# Minibinder mutations against the Fe(2+) transporter FeoB

The target was the bacterial Fe(2+) transporter FeoB.

Target sequence: MKPKITVALAGNPNSGKTTIFNNLTGARQHVGNYPGVTVERKEGVRLHGDLEIHIVDLPGTYSLTAYSAEELVARNFIIDEKPDVVVDIIDASKLERNLYLAVQLMELEVPLVLAFNMSDMAKARGYEFDIKKLSKFFGAPIVETIGHKGTGMNELLEAIASLCQEEGA

Starting binder: SEYRKELLEKILDWSEALGGLDEGITPEDFKELLKEVAKDKNFLKHALMVFAYTLYRIEKRGDKEVINGFYNAIKEFAKEYGIELPQ

Folding the sequences together gives this model.
Amino acid sequence: MKPKITVALAGNPNSGKTTIFNNLTGARQHVGNYPGVTVERKEGVRLHGDLEIHIVDLPGTYSLTAYSAEELVARNFIIDEKPDVVVDIIDASKLERNLYLAVQLMELEVPLVLAFNMSDMAKARGYEFDIKKLSKFFGAPIVETIGHKGTGMNELLEAIASLCQEEGA
Amino acid sequence: SEYRKELLEKILDWSEALGGLDEGITPEDFKELLKEVAKDKNFLKHALMVFAYTLYRIEKRGDKEVINGFYNAIKEFAKEYGIELPQ
Repeated sequence: MKPKITVALAGNPNSGKTTIFNNLTGARQHVGNYPGVTVERKEGVRLHGDLEIHIVDLPGTYSLTAYSAEELVARNFIIDEKPDVVVDIIDASKLERNLYLAVQLMELEVPLVLAFNMSDMAKARGYEFDIKKLSKFFGAPIVETIGHKGTGMNELLEAIASLCQEEGA
Repeated sequence: SEYRKELLEKILDWSEALGGLDEGITPEDFKELLKEVAKDKNFLKHALMVFAYTLYRIEKRGDKEVINGFYNAIKEFAKEYGIELPQ
């Protein structure tokens, strides 16, 4: 019947990850802590077509090298819980600082979607992205979003759904 | 460790500086960073991928000889340490 999948939201601090999480989950949220630490764990549910998507909002980090409790939590969730898809929320207006985490996520070989958030600000700053070439570089689809306007949310959900059909193609 | 955290911050700062082609950055200073990063091959690998992507994104925008200077440094370290970089 309707598959349940787990999606983890990763990204740098202040990438707009919280806004996108809220847009995706709405009122269907639960807040707790990761075991043994005072790091907040937010999760919620989004229904999209026939999918029931369980979304976990990972702590914001600049890397997965485990310098801090937040980094350790994020890294261990991906490695141990093995979400079906990781979505890396990238502040496209500060793309260069966001790339280190993206490279580390790519190396983990998890199903990955890149959300280029704040794309209106990036365009206003003169950023031009060759989305197809970037997508090939990371081996991941790229979706442009404007989190506070809700722009790109359906496209993001479609990209997630497409990755979950890997065996049906 | 505290040392790796400081080095990560330098990598992020350099990624921004390369992306903006900031005044006062030089391939010589860049190579000094890469020598420090190269003490850990995985750290070097991640940093070189970030820097290569950054230069690739701006390659049509800036002075080609300036960009090539940084790109050559990246290729030298990648070759020396056996790291494959994306096309």

All structures and binding effects here are computed estimates that only experiments could confirm.

## 1. His46Trp and Glu84Lys

This binder variant ranked far worse than the starting design, which remained the reference. His46, in helix 3, had packed against target Tyr100, Val103, Gln104 and Glu107 and hydrogen-bonded to Glu107. Tryptophan reached target Leu99 but lost Gln104 and Glu107, and the binder shifted, suggesting a poor fit for the larger ring. Loop position 84 made no lasting contact in either form.

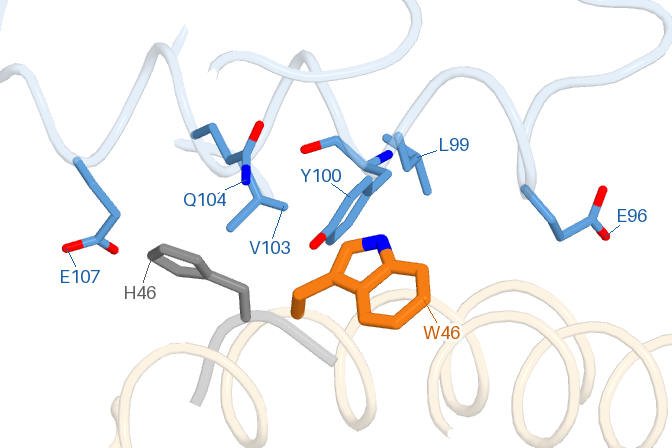
His46Trp near target Tyr100, Val103 and Glu107, with the old side chain gray, the new one orange and target residues blue. Each close-up shows one of several predicted models, with close polar atoms joined by dashes; only those that persist from model to model count as bonds in the text.

## 2. Leu8Phe and Tyr56Ala

The pair was computed to be unfavorable. In helix 1, Phe8 kept leucine's contact with target Tyr100 but exchanged Tyr67 for Tyr62 and Ser63. In helix 3, alanine gave up Tyr56's hydrogen bond and most of its packing with target Lys133. Either change could have been responsible.

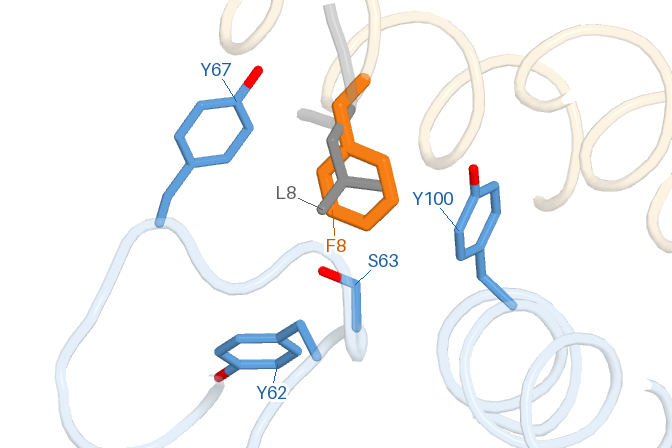
Leu8Phe with target Tyr62, Ser63, Tyr67 and Tyr100.

## 3. Lys5Glu and Glu84Lys

This variant outperformed the reference in silico and replaced it. Lys5, in helix 1, had packed against target Tyr67, which glutamate only grazed, and Lys84 stayed clear of the target. The contacts did not explain the gain. Since Glu84Lys was tolerated here, His46Trp was the likelier liability in variant 1.

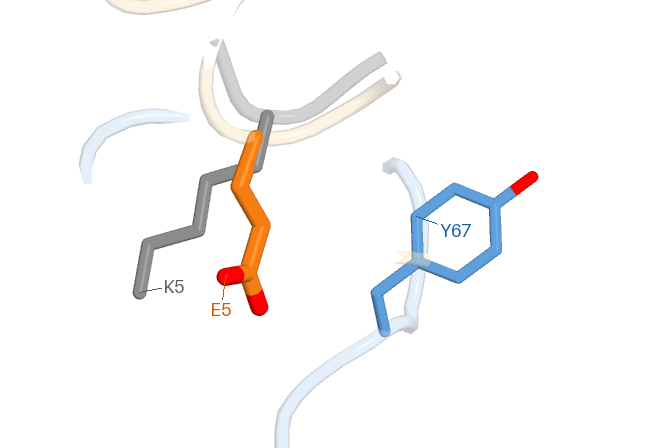
Lys5Glu beside target Tyr67.

## 4. Leu8Gly and Val50Ala

These mutations were predicted to be strongly deleterious. Glycine lost Leu8's packing against target Tyr62, Ser63 and Tyr100. In helix 3, Val50 had touched target Leu99, Tyr100 and Val103, whereas alanine reached only Leu99. Both truncations probably left hydrophobic surface uncovered, and glycine may also have destabilized helix 1.

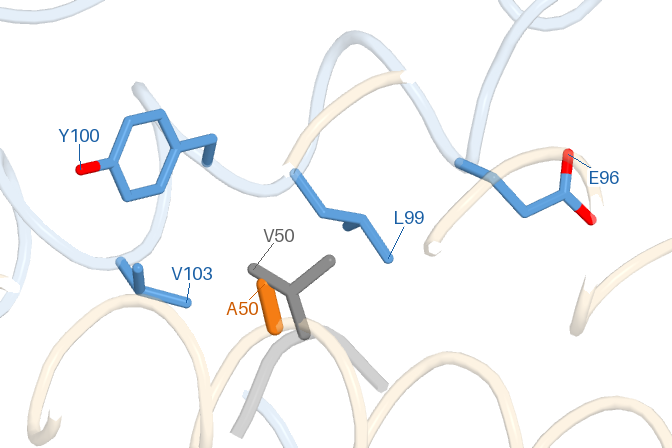
Val50Ala with target Leu99, Tyr100 and Val103.

## 5. Tyr53Leu and Glu59Lys

The variant ranked better and became the reference. Both positions lay in helix 3. Tyr53 had packed against target Phe137, and leucine contacted both Phe137 and Phe138, while position 59 had no stable contact before or after. A compact, nonpolar side chain plausibly suited this aromatic patch, although the charge reversal could also have contributed.

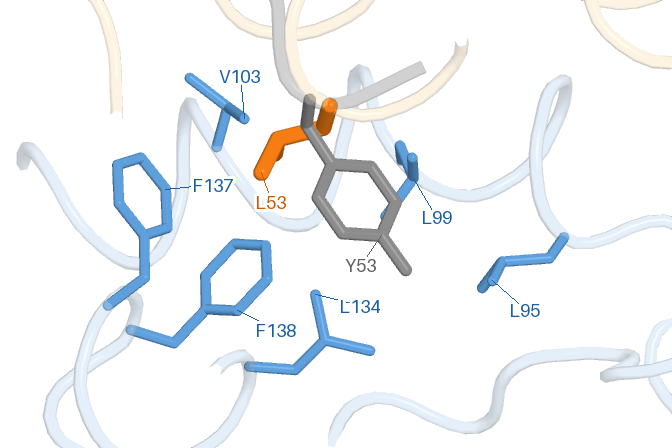
Tyr53Leu among target Leu99, Leu134, Phe137 and Phe138.

## 6. Asn42Ile and His46Trp

This combination underperformed in silico. Ile42 packed against target Glu107, where asparagine had made no lasting contact. Trp46 hydrogen-bonded to the backbone of target Glu96 but again lost histidine's contacts with Gln104 and Glu107. The binder moved, breaking the salt bridge from its Glu9 to target Arg97. This recurring displacement suggested that histidine helped position helix 3.

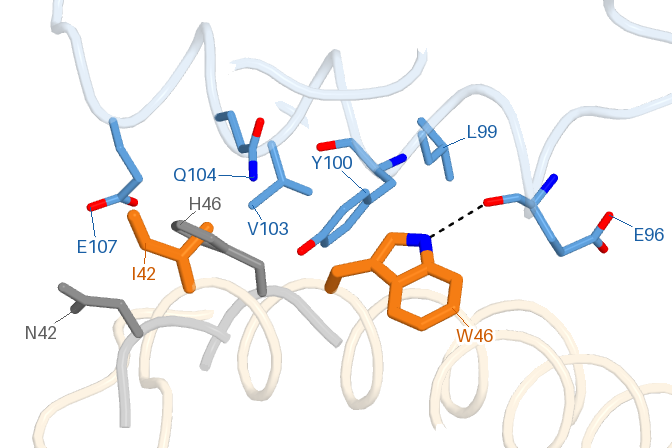
His46Trp and Asn42Ile near target Glu96, Tyr100 and Glu107.

## 7. Phe43Arg and Leu53Gln

These mutations were computed to be highly unfavorable. In helix 3, Phe43 had packed against target Tyr100, and Leu53 against target Phe137 and Phe138. The variant could not be placed reliably, so its contacts were unknown. Putting charged or polar groups against two aromatic surfaces was a plausible cause.

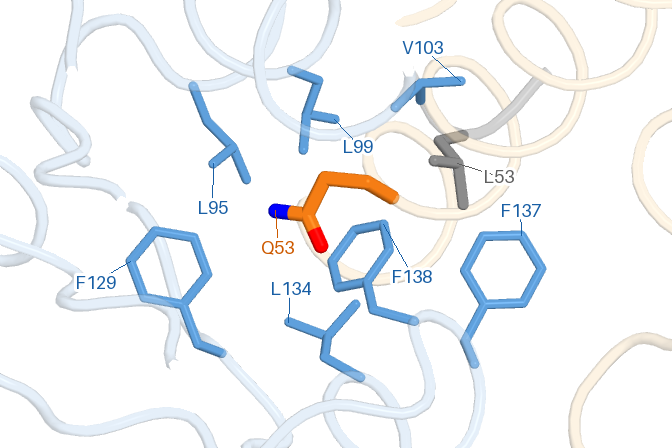
Leu53Gln with target Leu134, Phe137 and Phe138.

## 8. Leu8Phe and Leu53Trp

The variant ranked far below the reference. Phe8 touched target Arg97 and Tyr100, losing Tyr62 and Ser63. Trp53 left target Phe137 and Phe138 for Leu95, Glu96, Phe129 and Leu134, and hydrogen-bonded to Glu96. The binder shifted and its Asp13 lost a salt bridge to target Arg97, suggesting that the added bulk disturbed the wider interface.

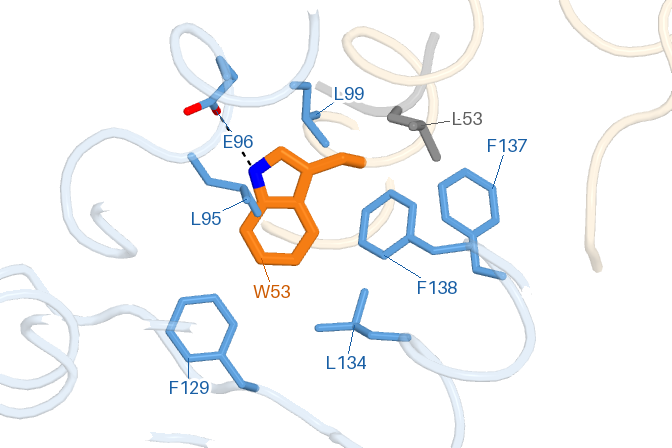
Leu53Trp with target Leu95, Glu96, Phe129 and Phe137.

## 9. Glu9Gln and Arg61Tyr

The pair was predicted to be roughly neutral and was not retained. In helix 1, Gln9 replaced glutamate's salt bridge to target Arg97 with a hydrogen bond. In helix 3, Tyr61 packed against and hydrogen-bonded to target Glu128, whereas arginine had no persistent partner. The effects may have cancelled, or both may have been small.

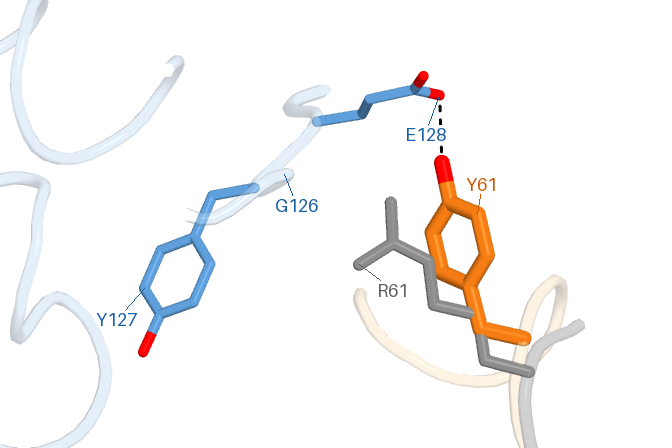
Arg61Tyr near target Gly126, Tyr127 and Glu128.

## 10. Phe43Leu and Lys45Ala

This variant underperformed by a wide margin in silico. Leu43 preserved phenylalanine's contact with target Tyr100, but Ala45, also in helix 3, lost lysine's salt bridge to target Glu107. The binder repositioned, and its Leu8 and Ile11 lost packing. The missing charge pair was the more evident explanation, though it was not tested alone.

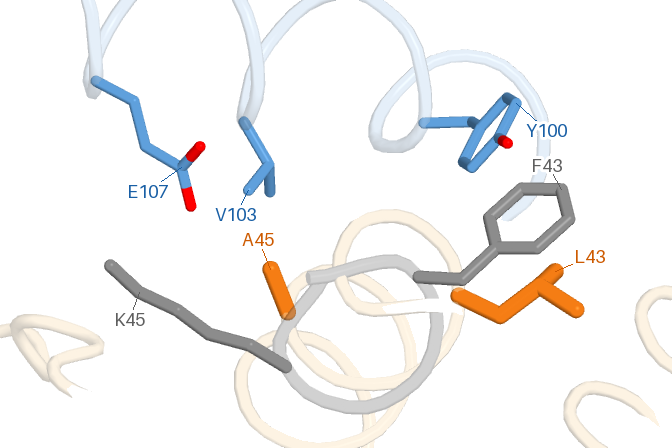
Phe43Leu and Lys45Ala with target Tyr100, Val103 and Glu107.

## 11. Arg4Met and Leu8Thr

The mutations were computed to be unfavorable. In helix 1, Arg4 had only brushed target Thr65, and methionine packed against target Tyr67. Thr8 kept target Tyr100 but lost Tyr62 and Ser63. Shorter and more polar than leucine, threonine probably filled this site less well.

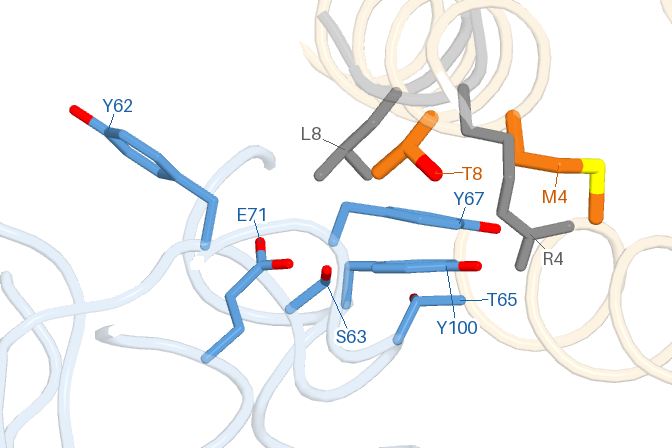
Leu8Thr and Arg4Met near target Tyr62, Ser63, Tyr67 and Tyr100.

## 12. Phe43Ala and Val50Lys

This variant ranked far worse, and no dependable binding arrangement emerged. Alanine removed a ring that had contacted target Tyr100, while lysine put a charge where Val50 had met target Leu99, Tyr100 and Val103. Burying that charge would be expected to be costly, but the pair left the cause unresolved.

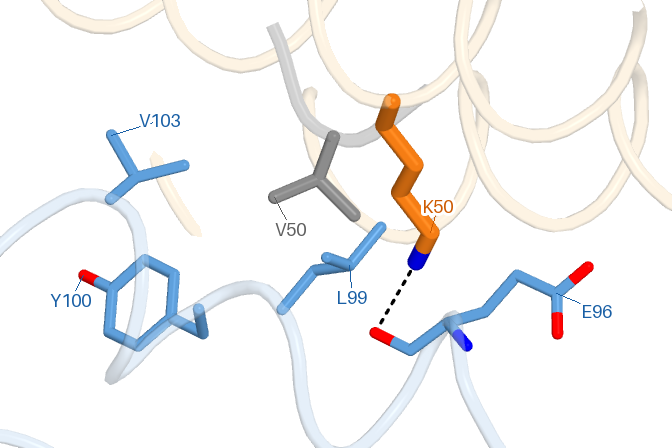
Val50Lys with target Leu99, Tyr100 and Val103.

## 13. Asp13Lys and Leu53Met

The pair was predicted to be deleterious. Met53 kept target Phe137 and Phe138 and added Leu99 and Leu134. In helix 1, however, Lys13 abolished aspartate's salt bridge and scarcely met target Arg97. Introducing a like charge near that arginine may have outweighed any benefit from the broader packing.

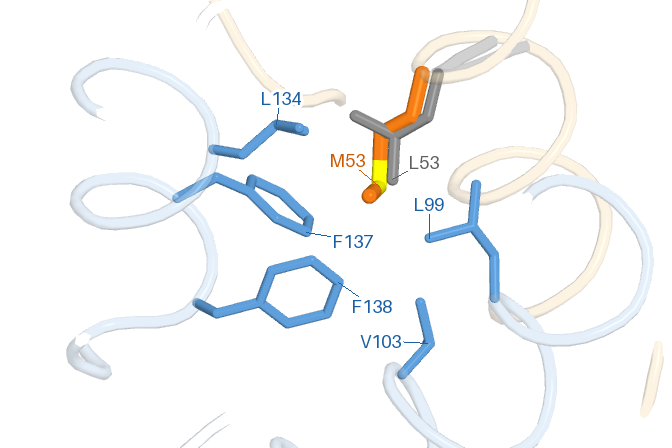
Leu53Met among target Leu99, Leu134, Phe137 and Phe138.

## 14. Phe43Ala and Tyr56Glu

These mutations were predicted to be beneficial, and the variant became the reference. Ala43 retained little of phenylalanine's contact with target Tyr100. Glu56 packed against target Lys133, as tyrosine had, and added a salt bridge, the likeliest source of the gain. The tolerance of Ala43 here also pointed to Val50Lys as the main liability in variant 12.

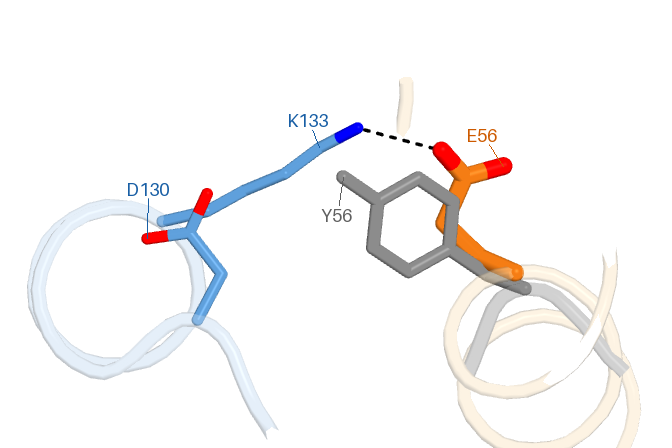
Tyr56Glu beside target Asp130 and Lys133.

## 15. Leu8Phe and Ala52Phe

The variant was computed to be strongly unfavorable and was discarded. Phe8 kept only Tyr100 of leucine's target partners, losing Ser63 and Tyr67. In helix 3, Phe52 reached target Lys133, Leu134 and Phe137, where alanine had no stable contact. The binder shifted, and its Arg4, Ile11 and Leu12 lost packing, suggesting that the added rings pulled or pushed helix 1 out of place.

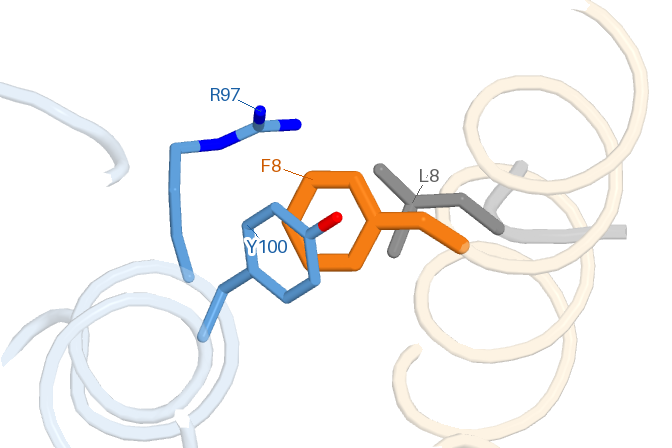
Leu8Phe near target Arg97 and Tyr100, with the old binder overlaid on the new pose.

## Final design

Variant 14 was the best overall, ranking far better than the start with a confidently predicted interface. It carried Lys5Glu, Phe43Ala, Tyr53Leu, Tyr56Glu, Glu59Lys and Glu84Lys.

Final binder: SEYREELLEKILDWSEALGGLDEGITPEDFKELLKEVAKDKNALKHALMVFALTLERIKKRGDKEVINGFYNAIKEFAKEYGIKLPQ

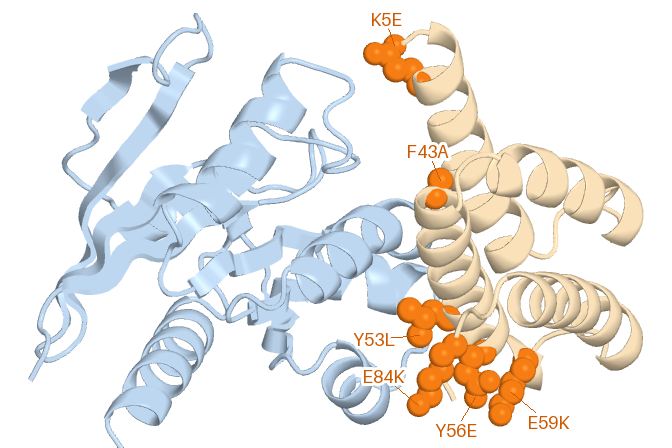
The final complex, with the target pale blue, the binder pale orange and side chains differing from the start as orange spheres.

## What the predictions favored

Because mutations came in pairs, individual preferences remained inferences. The predictions favored moderately sized hydrophobic side chains at the center: binder Leu8 against target Tyr67 and Tyr100, Val50 against target Leu99, Tyr100 and Val103, and Leu53 against target Phe137 and Phe138. Binder Ile11 and Leu12 added packing but were never varied, and position 43 did not need a ring.

Around this center, the models favored complementary polar groups. Binder Glu9, Asp13 and Glu16 paired with target Arg97, Glu56 with target Lys133, and Arg57 with target Glu96. Binder Lys45 and His46 both engaged target Glu107.

The predictions argued against large aromatics at binder positions 8, 46 and 53, and possibly 52, even when these made new contacts. They also disfavored shrinking Leu8 or Val50, placing polar or charged groups at 50 or 53, and removing the charge at 45 or reversing it at 13.